Side-chain replacements in a nanobody against a RidA family protein

How can a nanobody hold a surface that mixes exposed rings, loop backbone and charged helical side chains? That was the problem posed by this site on a RidA family protein from Burkholderiales. Rings offer nonpolar contact, but any polar group covered along with them needs a partner to replace the water it loses.

Target: MPEFLNPPALGPSFSPYSHIARTGRGELLFIAGQVATDDQGECVGADDFDAQCHQVFANIHTALQAAGAHWRHVAQFTSYLVDREDIARFHAWRVREFPRLFPDGAYPTNTLLIIGGLVRPQFRLEVQANAVI

Starting nanobody: QVQLVETGGGLVQAGGSLRLSCAASGSTSGIASMGWFRQAPGKEREFVATIIVIFDITYYADSVKGRFTISRDNGKNMVYLQMHSLKPEDTAIYYCAAFKVTGGGEAGGYTYWGQGTQVTVSS

In silico complex, binder last:
Amino acid sequence: MPEFLNPPALGPSFSPYSHIARTGRGELLFIAGQVATDDQGECVGADDFDAQCHQVFANIHTALQAAGAHWRHVAQFTSYLVDREDIARFHAWRVREFPRLFPDGAYPTNTLLIIGGLVRPQFRLEVQANAVI
Amino acid sequence: QVQLVETGGGLVQAGGSLRLSCAASGSTSGIASMGWFRQAPGKEREFVATIIVIFDITYYADSVKGRFTISRDNGKNMVYLQMHSLKPEDTAIYYCAAFKVTGGGEAGGYTYWGQGTQVTVSS
């Protein structure tokens, strides 16, 4: 499982994430970026950013379980948004929801980017996860 | 532990103004953000506004942008929500939230919530 480090020299995080994930030996899991699709491939929450966040993280959880992993094995998220106004919504979603996923307050690292678009115009975020078992 | 106490809620007519205050006490070193959420009856708690402490950067929900202003008092761990042009749709319990980082441990941080203060906007 990753160990998370938050050196004071890098300053405090402004969102639920850590600066560093250190791992020992383990099996690497590379989870493809997830978008807000159900098990039929249809967009969930086309006009509801919070619903899309919920579906994206539910899909990551499904991938983790299929690989015999859990949230605590996640070392890194990479988060892709299409609208700068969703930065605040995603921050608030994580402040509310990440304590349930990471109850010890040990959050994975994260990179957050604003990009030109996702594979379908209805998707407002995509999240990629890497884990170590 | 961090305790958050909201004050300033009440009844106001549409078009009116209120100012909410949130005082953080206890182990307040390491608060990275403070903000406001609200919950109307029968609805999910929704984002209103936040301030990222180290950059003094603010974010607002679209429904309140231009009408509400979040600010803070560095010396007192106080956060304020100045509300203008209130609408009946702003009626909710308003909750203060703080995200505190741990400053060097494996735990990156924790979220703390206040008990809430009622805002009622009558037509």

All structures and changes in binding here were predicted, not measured. Numbering runs sequentially along each chain and follows no antibody scheme. Each mutant was made from, and compared with, the best design so far, called the parent.

At the outset, the binder's framework and CDR2 lay against the target's helical stretch from Glu85 to Arg96. CDR2 also reached the target's loop around Phe14, while CDR3 met both that loop and the one containing target Gly105 and Tyr107. The binder has a Gly105 of its own, so the two need keeping apart.

Mutant 1. F99L/G105P changed CDR3, where Phe99 rested against the target's Ser15, Pro16 and Tyr107, and the binder's Gly105 only grazed target Phe4, Leu5 and Asn6. With these replacements, predicted binding was poorer. No reliable pose emerged, so new contacts could not be assigned. Leucine lacks a flat ring and proline restricts the backbone, and either could have been responsible.

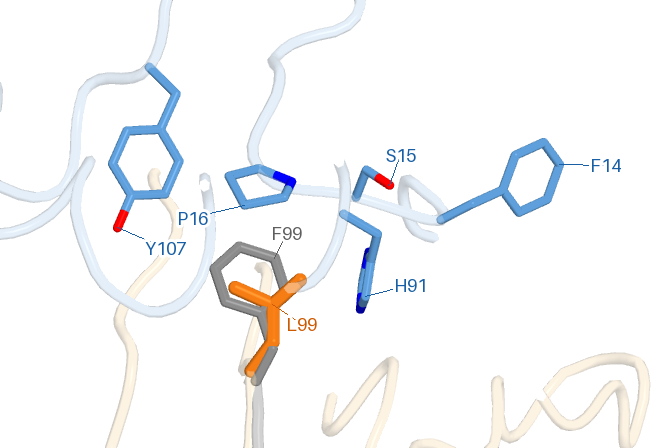
F99L near target Ser15, Pro16 and Tyr107, with the old side chain gray, the new one orange and target residues blue. Each close-up shows one of several predicted models, with close polar atoms joined by dashes; a bond that most other predictions lack is treated as absent in the text.

Mutant 2. A107V/G109Y replaced the binder's Ala107, which touched target Gly105, and Gly109, whose backbone hydrogen-bonded to target Gly105 and Tyr107. When the pair was applied, modelled binding went down. The placement of the nanobody became uncertain. A backbone approaching this closely may have left little room for larger side chains.

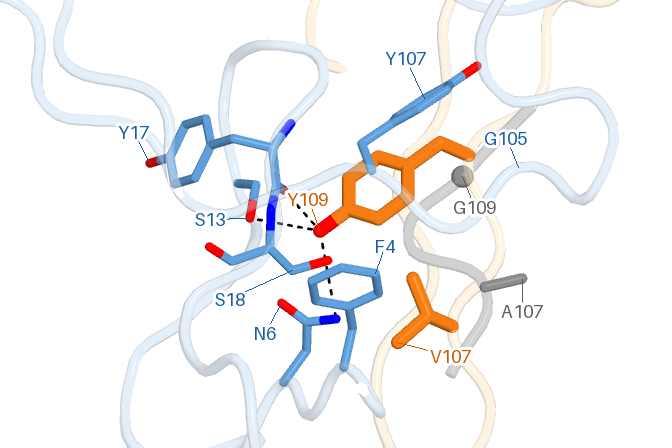
A107V/G109Y with target Asn6, Gly105 and Tyr107.

Mutant 3. I52P/G104Q altered CDR2 Ile52, which leaned on target Phe14, and CDR3 Gly104, at the fringe of target Asn6. The variant was predicted to bind worse. It gave no dependable complex. Proline removes a backbone NH and could have distorted CDR2, although the lost glycine might also have mattered.

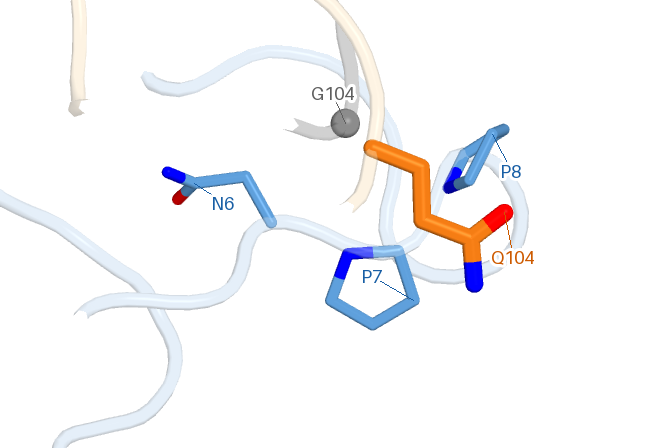
G104Q beside target Asn6, Pro7 and Pro8.

Mutant 4. S33N/G104W involved binder residues with only glancing contacts, CDR1 Ser33 with target His91 and Gly104 with target Asn6. Computationally, this binder compared unfavorably with the parent. Its pose was unresolved, and such faint original contacts did not explain the loss.

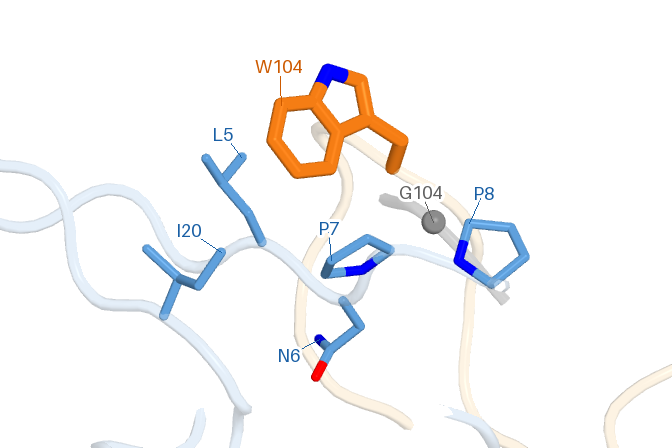
G104W near target Leu5, Asn6, Pro7 and Pro8.

Mutant 5. G109Y/T111V revisited the binder's Gly109, bonded to target Gly105 and Tyr107, together with Thr111, which touched target Val95 and hydrogen-bonded to its backbone. Against the parent, the variant came out weaker in the prediction. No convincing pose was found. Valine has roughly threonine's shape without the hydroxyl, so a lost hydrogen bond was plausible, but Tyr109 had now appeared in two weaker mutants.

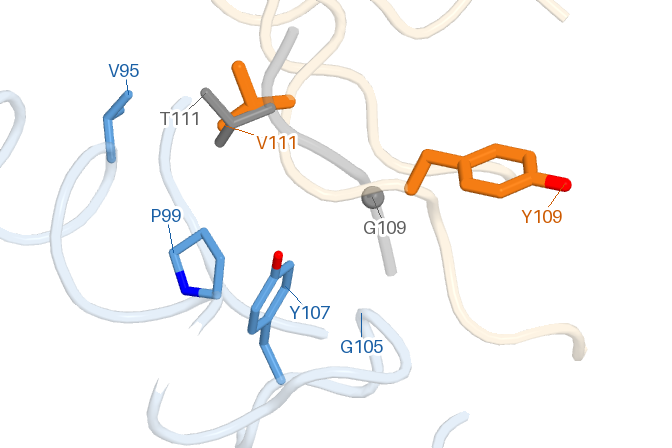
G109Y/T111V with target Val95, Pro99, Gly105 and Tyr107.

Mutant 6. A107R/G109K put long, positive side chains in place of the binder's Ala107 and Gly109, both in contact with target Gly105. With this change, binding was expected to be poorer. The complex could not be modelled with confidence. Any attraction to nearby target Asp104 may have been outweighed by crowding or the cost of burying charge.

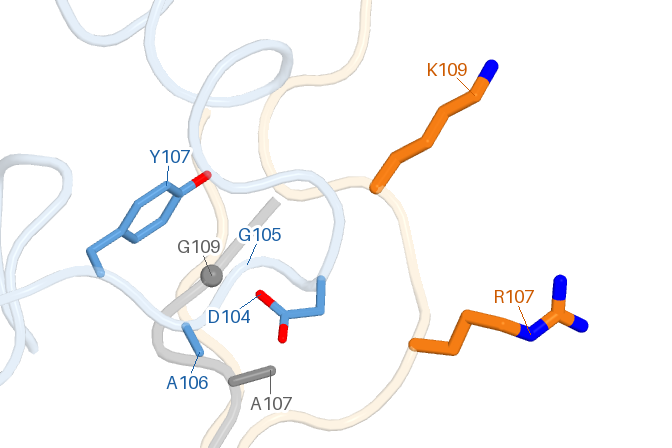
A107R/G109K laid onto the parent's pose, beside target Asp104, Gly105, Ala106 and Tyr107.

Mutant 7. I57R/A107G changed CDR2 Ile57, which had no consistent target partner, and removed the methyl group of binder Ala107, which lay against target Gly105. Predicted binding went down. Again the pose was uncertain. Glycine may have cost a contact and loosened CDR3, but the arginine's effect could not be separated out.

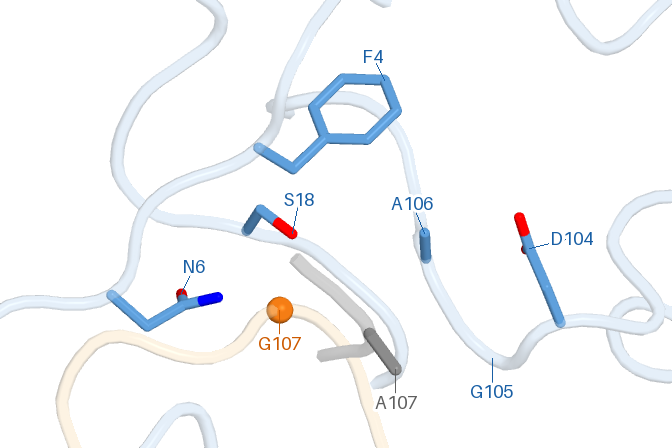
A107G near target Asp104, Gly105 and Ala106.

Mutant 8. I54V/F99V shortened the binder's Ile54, which met target Pro12, and Phe99, which met target Ser15, Pro16 and Tyr107. The variant probably bound worse, according to the prediction. No trustworthy arrangement was obtained. As in mutant 1, an aliphatic group had displaced the ring at 99, hinting that hydrophobicity alone was insufficient there.

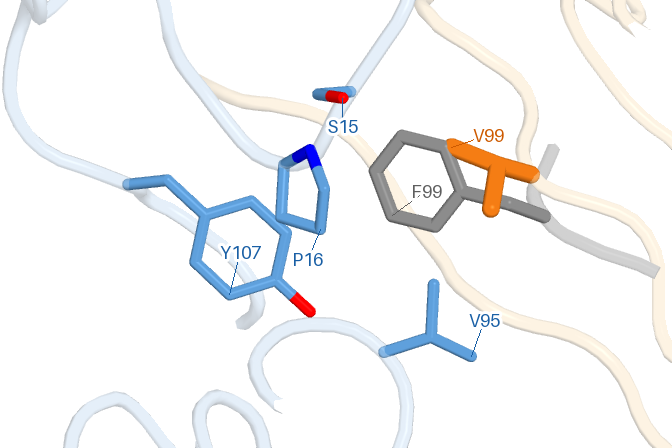
F99V with target Ser15, Pro16, Val95 and Tyr107.

Mutant 9. Y59D/G109F replaced CDR2 Tyr59, which covered target Ile87 and Ala88, and the binder's Gly109, with its backbone bonds to target Gly105 and Tyr107. Computationally, it bound less favorably than the parent. It too lacked a reliable pose. Aspartate near target Glu85 may have been repelled, and every mutant enlarging position 109 had fared worse, though always with a second replacement.

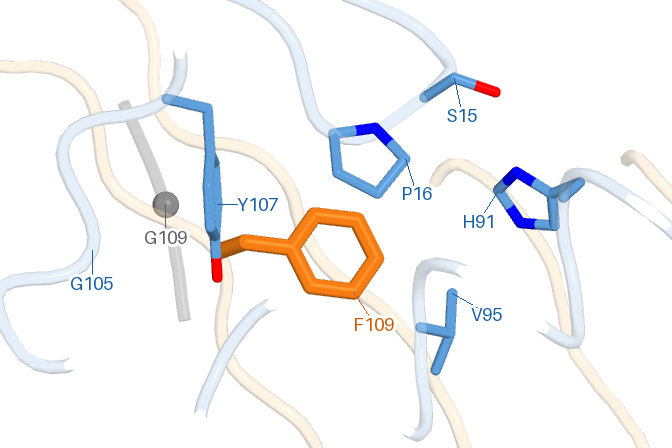
G109F among target Pro16, Val95, Gly105 and Tyr107.

Mutant 10. F99Y/E106Q added a hydroxyl to the binder's Phe99, seated on target Ser15, Pro16 and Tyr107, and neutralized Glu106, which brushed target Phe4, Asn6 and Ala106. Relative to the parent, the variant was predicted to bind tighter, and it became the new parent. Tyr99 kept the ring's contacts and added target Phe14 and Val95, while Gln106 made a backbone hydrogen bond to target Asn6. Extending the ring's reach may have helped, although neither replacement was tested alone.

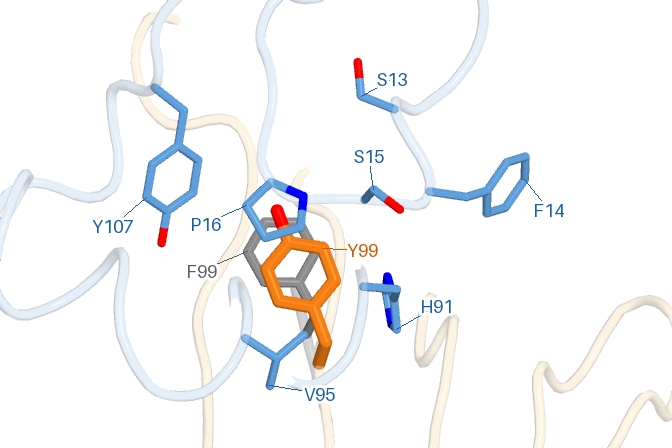
F99Y with target Phe14, Ser15, Pro16, Val95 and Tyr107.

Mutant 11. Q106E/G108A reversed the replacement at binder position 106, whose backbone bonded to target Asn6, and added a methyl to Gly108, paired backbone to backbone with target Gly105. With both made, predicted binding was better, and this mutant was carried forward. Both backbone bonds survived. Glu106 also lay against target Phe4 and Ala106 and hydrogen-bonded to the Phe4 backbone. Alanine may have stiffened the loop usefully. The credit could not be divided, but the earlier Gln106 was evidently dispensable.

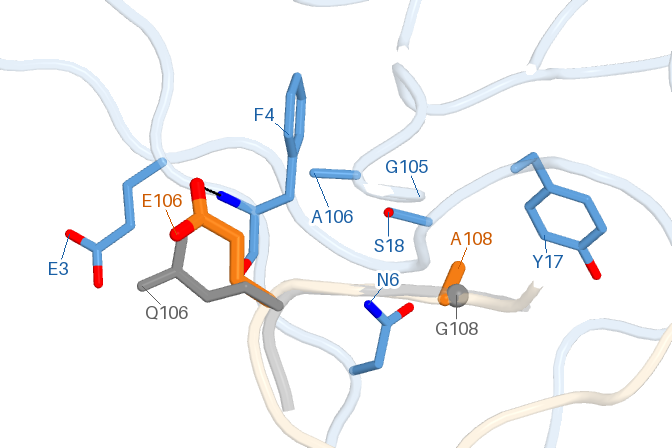
Q106E/G108A near target Phe4, Asn6, Gly105 and Ala106.

Mutant 12. Y59S removed the ring from the binder's Tyr59, which in this parent touched target Ala88. When it was applied, modelled binding went up greatly, making this the next parent. Ser59 still met Ala88, binder Thr50 gained contact with target Ala88 and Ala92, and Ile52 also reached Ala88. Meanwhile Tyr99 lost target Phe14, and Glu106 lost target Ala106 and its hydrogen bond to Phe4. The bulky tyrosine had probably held CDR2 away from the helix, whose small alanines allow a close approach.

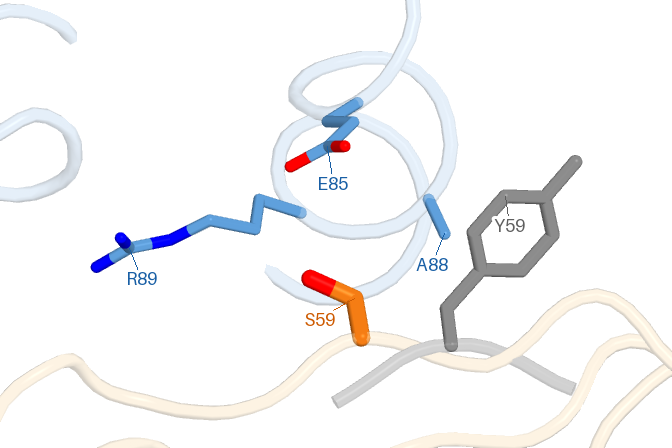
Y59S beside target Glu85, Ala88 and Arg89.

Mutant 13. I54S made a small polar residue of the binder's Ile54, which by now rested on target Phe14. The variant was predicted to bind about equally, and the parent was retained. Ser54 only skimmed Phe14, suggesting that this particular hydrophobic contact contributed little.

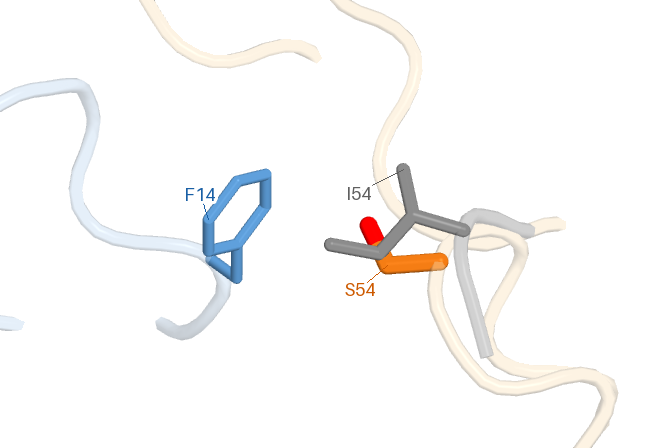
I54S next to target Phe14.

Mutant 14. A32F/G105Q enlarged CDR1 Ala32, which touched target Phe14, and the binder's Gly105, whose backbone now hydrogen-bonded to target Asn6. Computationally, this binder fared far worse than the parent. Phe32 reached target Phe14 and His91, and Tyr99 gained target His91 and a bond to the Ser15 backbone. However, Gln105 gave up the Asn6 bonds, Tyr99 left target Tyr107, Glu106 left target Phe4, and Ala108 lost its bond to target Gly105. Either replacement may have displaced CDR3, at a cost the new contacts did not repay.

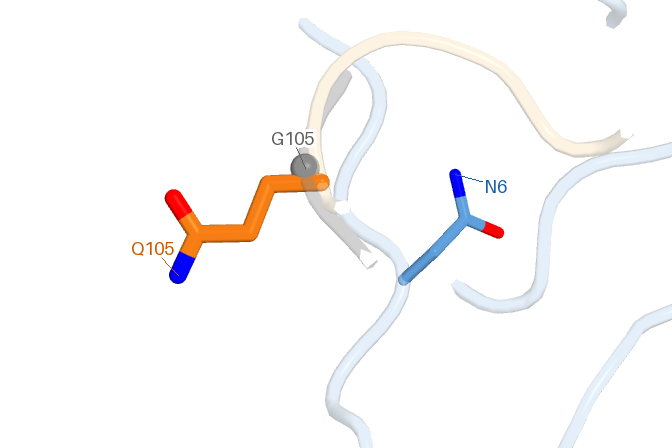
G105Q next to target Asn6.

Mutant 15. S59N/G105F replaced the binder's Ser59, against target Ala88, and Gly105, bonded to target Asn6. Set against the parent, the variant was far weaker in the prediction. Asn59 kept Ala88 and hydrogen-bonded to target Arg89 and the Glu85 backbone. Phe105 retained backbone pairing with Asn6 and touched target Leu5 and Pro7. The rest of CDR3 rearranged: Ala107 traded target Gly105 for Asn6, Ala108 and Gly109 gained contacts with target Gly105, and Val101 and Glu106 lost target Pro12 and Phe4, respectively. Extra bulk at either position may have spoiled the fit despite the new bonds.

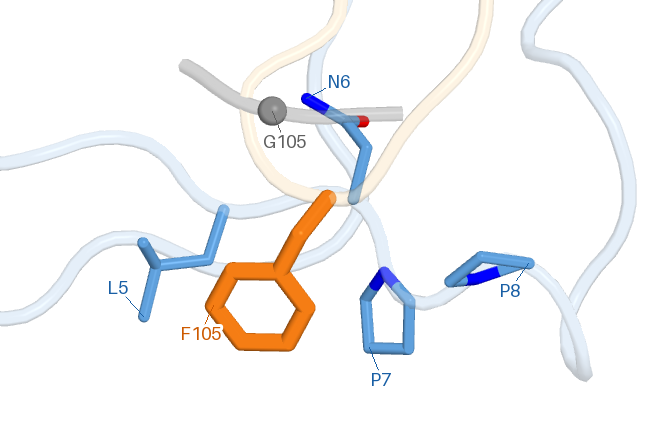
G105F near target Leu5, Asn6, Pro7 and Pro8.

Mutant 16. Y99K changed only the binder's Tyr99, nestled among target Ser15, Pro16, Val95 and Tyr107. With lysine there, binding was expected to be much poorer. No credible pose remained. A flexible, charged chain probably suited this largely nonpolar patch badly, and the result agreed with the leucine and valine mutants in pointing to a need for an aromatic ring.

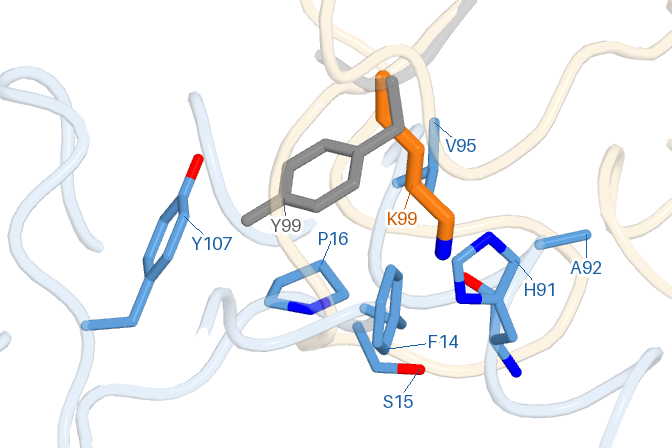
Y99K laid onto the parent's pose, among target Ser15, Pro16, Val95 and Tyr107.

Mutant 17. G103F/G105Y placed rings at the binder's Gly103, just within reach of target Pro8, and Gly105, bonded to target Asn6. When these were applied, computed binding went down. Phe103 met target Pro8 and Pro12, while Tyr105 met Pro7 and Pro8 and kept backbone pairing with Asn6. But binder Glu106 lost target Phe4 and sat near the like charge of Glu3, and Ala107 lost target Gly105. The glycines may have permitted a loop shape worth more than the added packing.

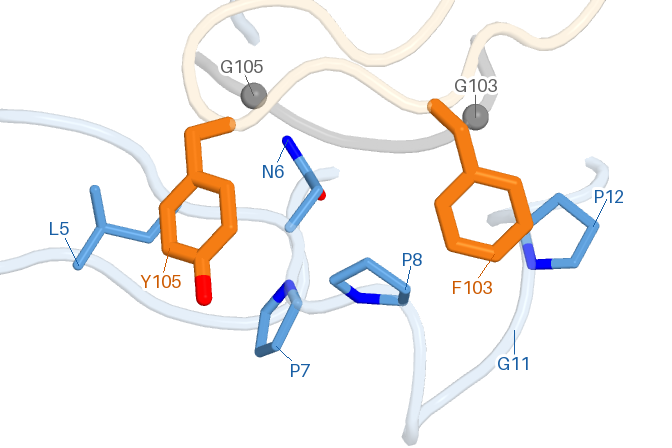
G103F/G105Y with target Asn6, Pro7, Pro8 and Pro12.

Mutant 18. E106R reversed the charge of the binder's Glu106, which lay on target Phe4 and bonded through its backbone to Asn6. The variant bound about equally in the prediction, so the parent stayed. Arg106 formed a salt bridge with target Glu3 in place of those contacts. The exchange seemed roughly even, perhaps because salt bridges open to water often add little.

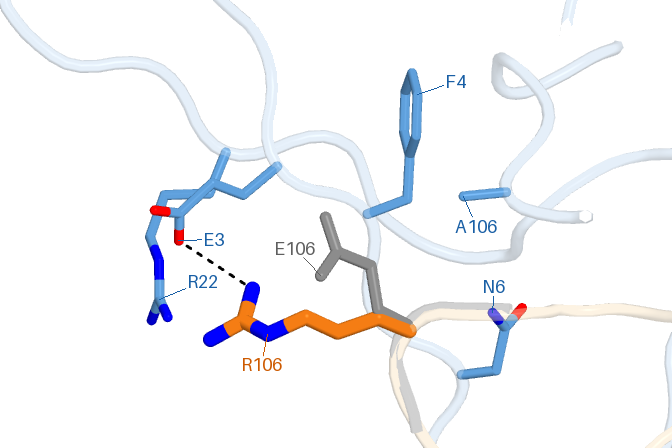
E106R near target Glu3, Phe4 and Asn6.

The best design overall was mutant 12, carrying Y59S/F99Y/G108A. It had a confidently modelled interface and was predicted to bind far better than the starting nanobody.

Final nanobody: QVQLVETGGGLVQAGGSLRLSCAASGSTSGIASMGWFRQAPGKEREFVATIIVIFDITSYADSVKGRFTISRDNGKNMVYLQMHSLKPEDTAIYYCAAYKVTGGGEAAGYTYWGQGTQVTVSS

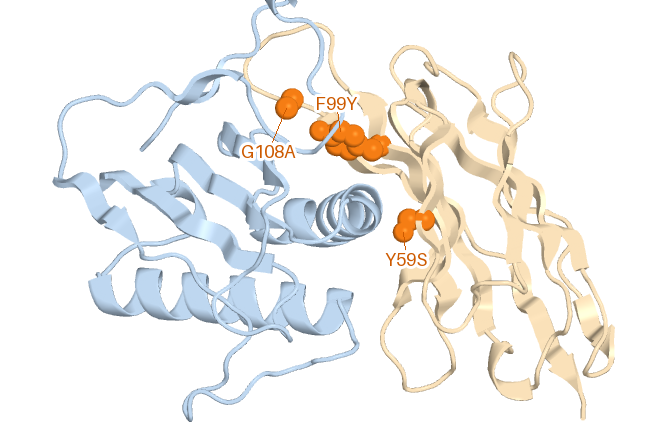
The final complex, with the target pale blue, the binder pale orange and side chains differing from the start as orange spheres.

For this target, the predictions favored an aromatic ring at binder position 99, tyrosine in the best design, against target Ser15, Pro16, Val95 and Tyr107. They also favored a small serine at 59, which appeared to let binder Thr50 and Ile52 settle onto the helix around target Ala88. Along that helix, binder Phe37, Phe47 and Trp113 covered target Ala92 and Arg96 between them, Asp62 paired with target Arg89, and Thr111 bonded to the backbone of target Val95. None of these supporting contacts was tested by a single replacement.

In CDR3, the predictions favored small residues with accessible backbone: binder Gly105 against target Asn6, Ala107 and Ala108 against target Gly105, and glycine kept at 109. Binder positions 54 and 106 were more forgiving, accepting serine and arginine, respectively. The clearest thing to avoid was lysine at 99. Aliphatic residues there and added bulk at the CDR3 glycines 103, 104, 105 and 109 were also disfavored, though only in paired replacements, and extra contacts did not by themselves bring better predicted binding.